Target, a LUD domain-containing protein from Bacteroidota: MSREQILKAVKQNQPDSEGLPDGLGFAPIVYDDPVQKFSDVLTGIGGKIVRIESTTEIADYLKTHFTEGDRFVTVLDNIPGLEKLQLPEDPRALDGIEVALIAAEFGVSENGAVWVTEKVMRHRVLPFICQHLAVVLDPATILSNMHQAYEKIGQEDYGFAAFIAGPSKTADIEQSLVLGAHGPKTMTIFLLS

Starting design, a 63-residue minibinder: QKKKKKKKYIYPLVLSYYDEEDGEYNYFHVELFFNDEDGDEEEPEEELEYILELVIKKAEKNQ

Every structure and every effect on binding described here is computed rather than measured.

## Trial 1: p.Glu24Gly

Predicted affinity for the target after p.Glu24Gly is essentially unchanged, so the starting design remains the running best. Glu24, in the binder's second strand, rests against target Lys169, whereas glycine makes no lasting contact. The hydrogen bond from binder Ser16 to the backbone of target Leu179 also goes, which suggests that neither interaction contributes much here.

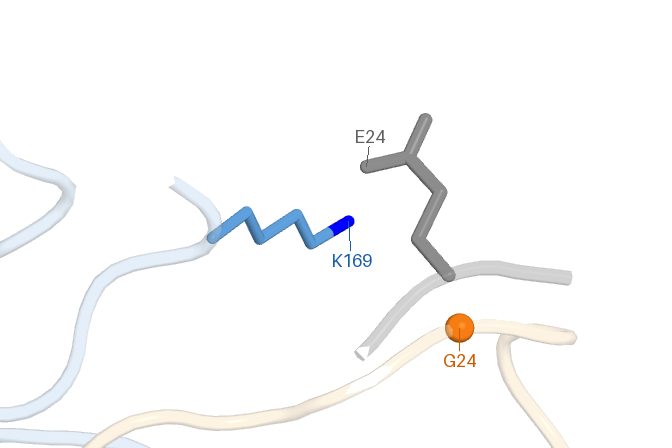
The p.Glu24Gly edit beside target Lys169, with the old side chain in gray, the new residue in orange and the target in blue. In every panel, a dashed line is a polar contact in that particular model; the description keeps to bonds found in a majority of the models.

## Trial 2: p.Lys58Arg

Relative to the running best, p.Lys58Arg makes the modelled interaction neither stronger nor weaker, and it is not kept. From the binder's helix, Lys58 hydrogen-bonds to the backbone of target Phe128, Cys130, His182 and Gly183. Arginine stays against target Ile129 but trades those bonds for a salt bridge with target Asp95 and a hydrogen bond to the backbone of Leu94. The two arrangements appear to be worth about the same.

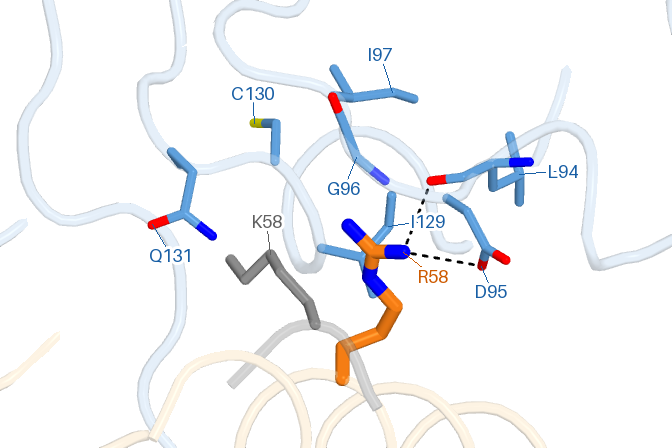
The p.Lys58Arg edit, with target residues including Leu94, Asp95, Ile129 and Cys130.

## Trial 3: p.Leu13Asp

In silico, p.Leu13Asp should lower affinity for the target, so leucine stays. Leu13, in the binder's first strand, lies against target Leu177, while aspartate finds no stable partner. The binder shifts, and its Pro12 and Val14 lose their backbone hydrogen bonds to target Leu177. A likely reading is that a short, charged residue with little preference for strands both gives up a nonpolar contact and unsettles the backbone pairing around it.

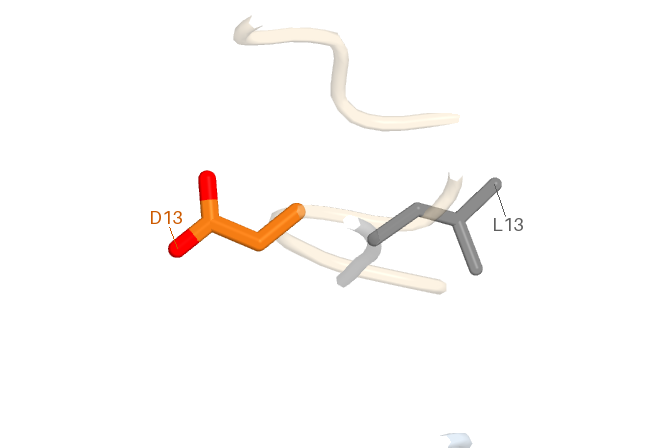
The p.Leu13Asp edit, with the old binder overlaid on the new pose and no target residue near enough to draw.

## Trial 4: p.His29Asp

Computed binding with p.His29Asp is about the same, and the edit is dropped. His29, in the binder's second strand, pairs through its backbone with target Ala165 and Gly166. It also hydrogen-bonds to target Ser168 and the backbone of Thr170, and touches Ala171. Aspartate retains only the backbone pairing, so the main chain probably supplies most of what this position contributes.

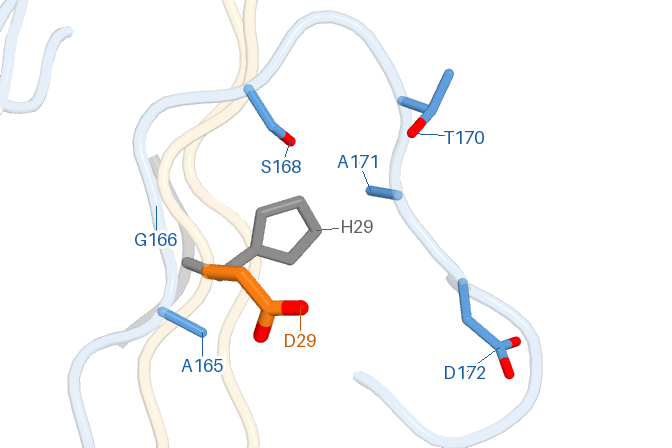
The p.His29Asp edit among target Ala165, Gly166, Ser168, Thr170, Ala171 and Asp172.

## Trial 5: p.Val14Phe

The prediction for p.Val14Phe is affinity-neutral, leaving the running best as it is. In the binder's first strand, Val14 touches target Val178 and forms backbone hydrogen bonds with Leu177 and Leu179. Phenylalanine preserves these and reaches target Ala171, Asp172, Ile173 and Ser176 as well. Meanwhile, binder Tyr50 and Ile51 lose contact with target Val125 and Phe128, respectively, which may cancel any benefit from the ring.

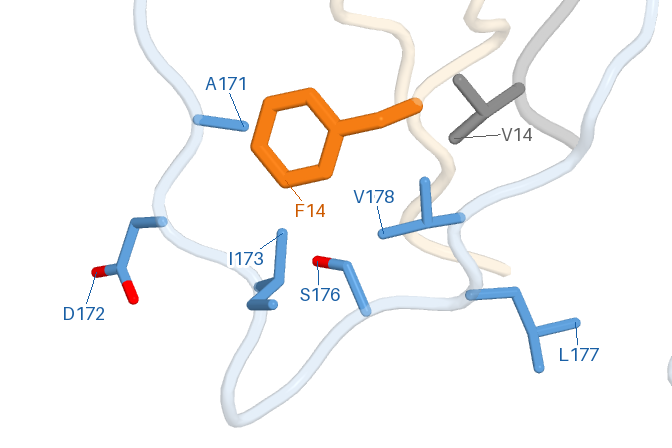
The p.Val14Phe edit, with target Ala171, Asp172, Ile173, Ser176, Leu177 and Val178.

## Trial 6: p.Phe28Trp

Predicted affinity after p.Phe28Trp improves, and this variant becomes the running best. Phe28, in the binder's second strand, sits among target Phe128, Ile164, Gly166, Pro167 and Pro184. Tryptophan gives up Phe128 but keeps the rest, extends to target Leu133, Ala165, Gly183, Thr186 and Met187, and hydrogen-bonds to the backbone of Pro184.

The larger indole plausibly fills this mostly nonpolar site more completely. Its ring NH also offers a hydrogen-bond donor that phenylalanine lacks, although this trial cannot separate the value of size from that of the bond.

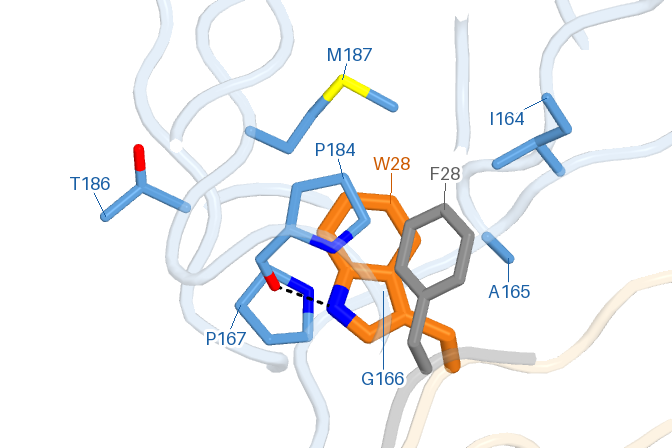
The p.Phe28Trp edit, with target residues including Ile164, Pro167, Pro184, Thr186 and Met187.

## Trial 7: p.Val55Leu

Compared with the running best, p.Val55Leu makes the modelled interaction stronger, and it is carried forward with Trp28. Val55, on the binder's helix, contacts target Phe128 and Ala181. Leucine holds on to both, adds target Val125 and Ile129, and forms a backbone hydrogen bond with His182. Its extra reach probably lets the helix cover more of this hydrophobic patch. Contacts along the binder's first strand also rearrange, so the gain may not be entirely local.

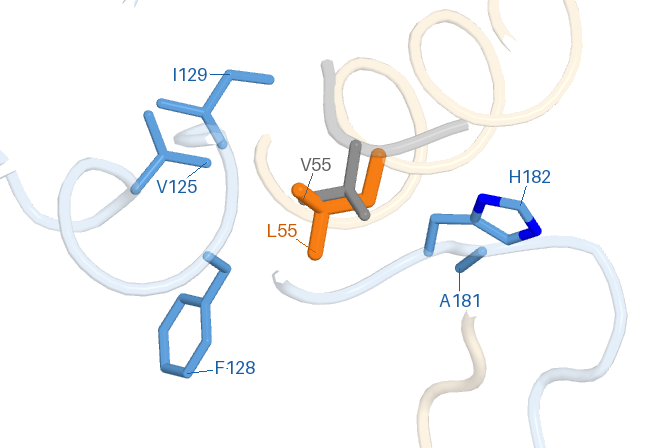
The p.Val55Leu edit facing target Val125, Phe128, Ile129, Ala181 and His182.

## Trial 8: p.Tyr50Glu

In silico, p.Tyr50Glu should not appreciably alter affinity, and tyrosine is retained. Tyr50, on the binder's helix, only grazes target Pro91, and glutamate has no consistent target contact. Elsewhere, binder Glu45 gains a salt bridge with target Lys11, while binder Val14 loses backbone hydrogen bonds. Position 50 seems peripheral enough to accept either an aromatic ring or a charge.

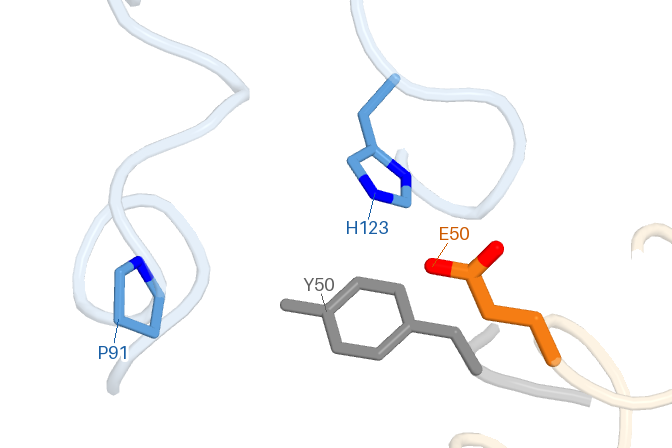
The p.Tyr50Glu edit near target Pro91 and His123.

## Trial 9: p.Leu32Glu

Computed binding with p.Leu32Glu is far weaker, and the edit is discarded. Leu32, in the binder's second strand, nestles against target Phe128 and Phe160. The glutamate variant cannot be placed reliably on the target, so there are no new contacts to interpret. The old ones suggest the cause: a carboxylate beside those aromatic rings would have to shed water with little in return, while also sacrificing leucine's hydrophobic packing.

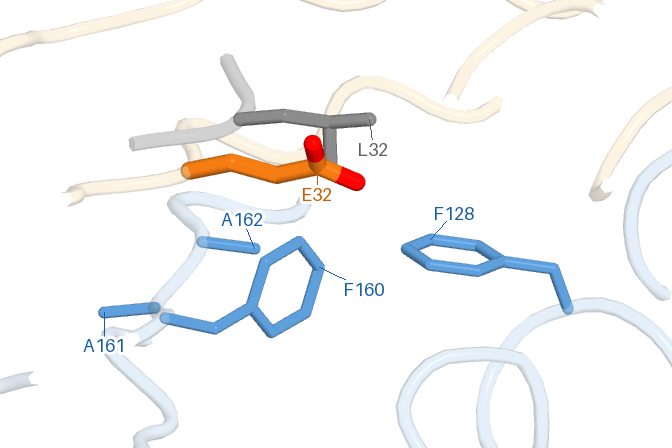
The p.Leu32Glu variant overlaid on the earlier design's pose, with target Phe128, Phe160, Ala161 and Ala162.

## Trial 10: p.Leu52Trp

The prediction for p.Leu52Trp is affinity-reducing, so the running best stands. Leu52, on the binder's helix, only brushes target Val178 and Ala181. Tryptophan settles against target Leu179, but binder Val14 loses backbone hydrogen bonds to target Ser176 and Val178, and binder Pro12 leaves target Gln175. The ring may be too bulky here. However, the same losses accompany the neutral p.Tyr50Glu, so the contacts do not fully explain the result.

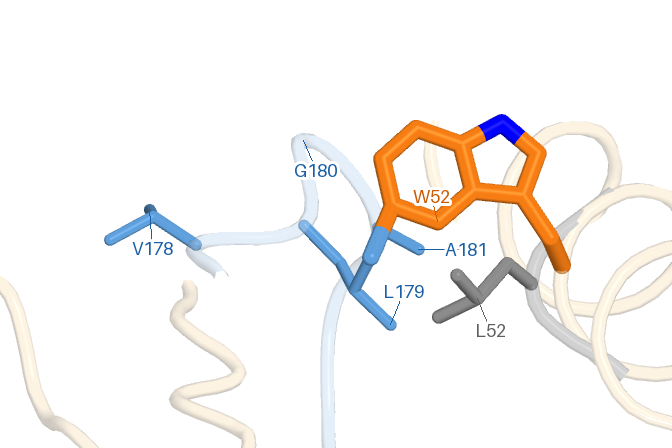
The p.Leu52Trp edit alongside target Val178, Leu179, Gly180 and Ala181.

## Trial 11: p.His29Tyr

Expected affinity after p.His29Tyr is about the same, and histidine stays. In the running best, binder His29 pairs with the backbone of target Ala165, touches Ala171 and hydrogen-bonds to the backbone of Asp172. Tyrosine does all of this and adds a hydrogen bond to the backbone of target Thr170. As with aspartate, the retained main-chain pairing seems to matter more than what the side chain does.

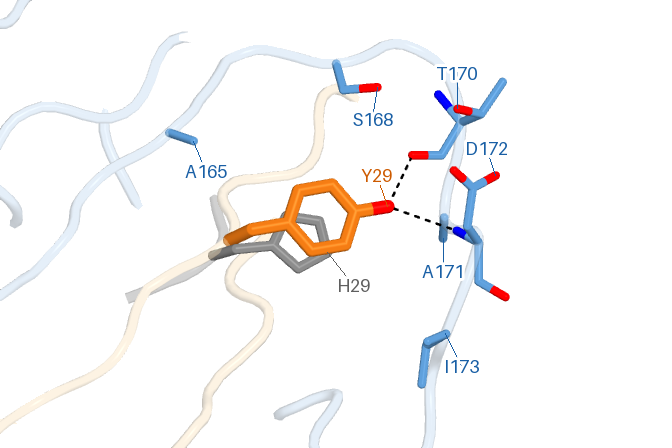
The p.His29Tyr edit, with target residues including Ala165, Thr170, Ala171 and Asp172.

## Trial 12: p.His29Glu

Relative to the running best, p.His29Glu leaves the predicted interaction neither stronger nor weaker, and it is not adopted. Glutamate keeps the backbone pairing with target Ala165 but loses histidine's contacts with target Ala171 and Asp172. Aspartate, tyrosine and glutamate all perform much like histidine, which supports the view that binder position 29 works mainly through its backbone.

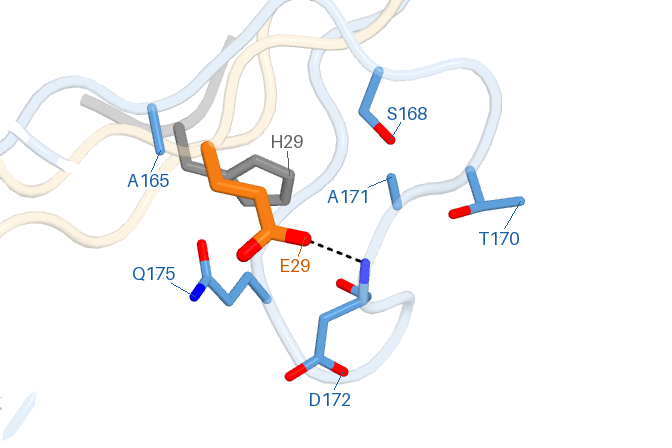
The p.His29Glu edit amid target Ala165, Ser168, Thr170, Ala171, Asp172 and Gln175.

## Trial 13: p.Asp36Ile

In silico, p.Asp36Ile should raise affinity, and it joins Trp28 and Leu55 in the running best. Neither aspartate nor isoleucine at this site in the binder's second strand stays in touch with the target, so direct contacts do not explain the gain. Elsewhere, binder Glu24 and Glu42 gain salt bridges with target Lys169 and Arg124, respectively, while binder Glu47 stops packing against Arg124. Beta-branched isoleucine favors strands much more than aspartate does and may steady the binder's shape, but that is conjecture.

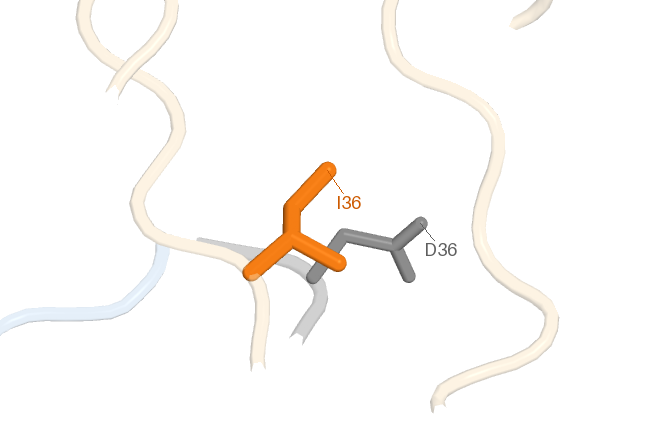
The p.Asp36Ile edit, with no target residue close enough to show.

## Trial 14: p.Phe33Leu

Computed binding with p.Phe33Leu is effectively unaltered, so phenylalanine remains. Phe33, in the binder's second strand, contacts target Trp115, Ile153, Tyr158, Ala161 and Phe163. Leucine loses Ile153 and Phe163 but keeps the others, along with the backbone pairing to target Ala161. A smaller hydrophobic side chain apparently covers enough of this site.

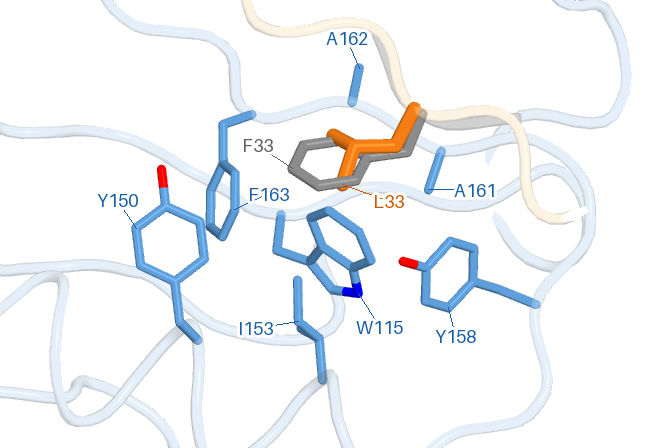
The p.Phe33Leu edit, with target residues including Trp115, Ile153, Tyr158, Ala161 and Phe163.

## Trial 15: p.Leu55Val

The prediction for p.Leu55Val is affinity-reducing, and leucine is kept. Restoring valine on the binder's helix preserves contact with target Phe128, Ala181 and His182, but loses Val125, Ile129 and the backbone hydrogen bond to His182. Binder Leu15 also comes away from target Phe128 and Gly183. This mirrors trial 7, now with binder Ile36 present, and strengthens the inference that reach matters at position 55.

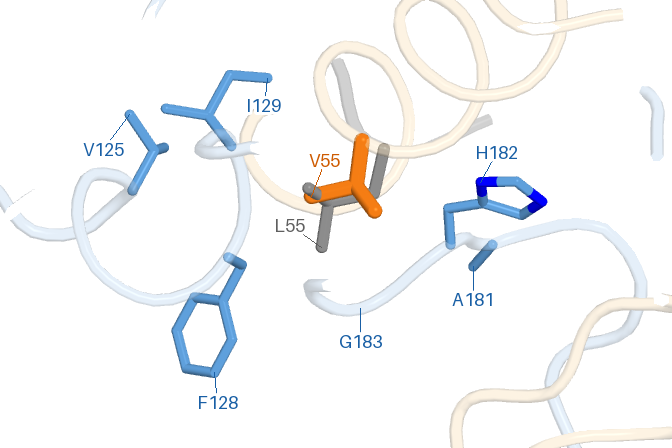
The p.Leu55Val edit beside target Val125, Phe128, Ile129, Ala181, His182 and Gly183.

## Trial 16: p.Glu21Asp

Modelled affinity after p.Glu21Asp is essentially unchanged, and the edit is left out. Glu21, in a binder loop, scarcely reaches target Lys185, whereas aspartate forms a salt bridge with it. Binder Glu49 also switches its salt bridge from target Lys11 to Arg3. Ion pairs on loops compete with water and restrict motion, which may be why the new one adds so little.

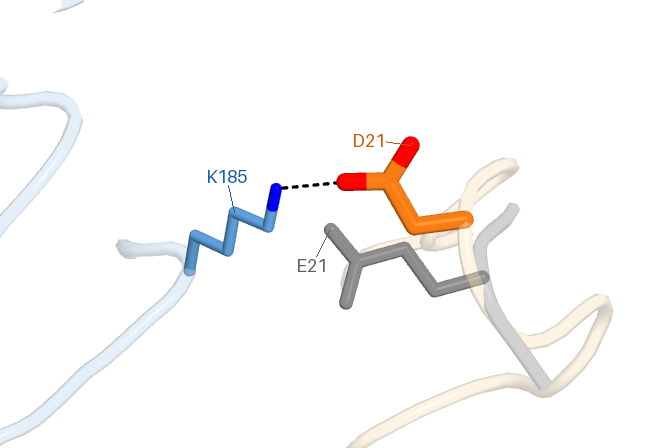
The p.Glu21Asp edit next to target Lys185.

## The overall best and what the target wants

The best design carries p.Phe28Trp, p.Asp36Ile and p.Val55Leu. It is predicted to bind far better than the starting design, and its interface is modelled with confidence.

Final sequence: QKKKKKKKYIYPLVLSYYDEEDGEYNYWHVELFFNIEDGDEEEPEEELEYILELLIKKAEKNQ

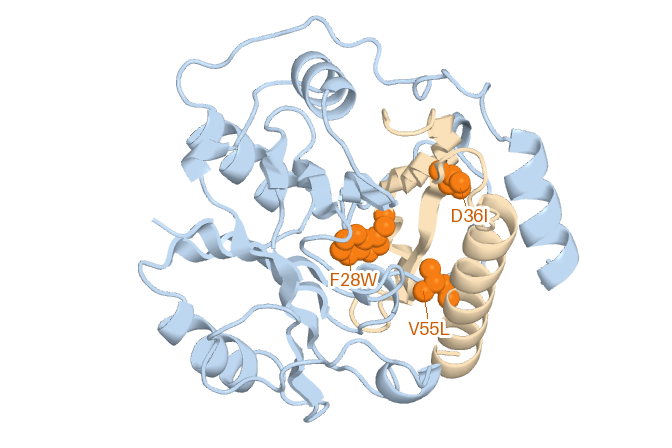
The whole final complex, with the target in pale blue, the binder in pale orange and the side chains that differ from the start as orange spheres.

The predictions favor a binder strand that pairs with the target backbone from Gly159 to Ser168 and presents well-fitted hydrophobic side chains. That means tryptophan at binder position 28, reaching target Pro184 and Met187, and leucine at 32, against target Phe128 and Phe160. Either phenylalanine or leucine serves at binder position 33. On the binder's helix, leucine is preferred to valine at 55, where it spans target Val125, Phe128 and Ile129. Isoleucine is preferred to aspartate at binder position 36, despite making no steady contact.

The predictions disfavor acidic replacements for binder Leu13 and especially Leu32, as well as tryptophan at position 52. They are largely indifferent to the edits tried at binder positions 14, 21, 24, 29, 50 and 58, even where these add a hydrogen bond, a salt bridge or more packing. What they favor most consistently is nonpolar side chains of suitable size at binder positions 28, 32 and 55, with the strand pairing intact.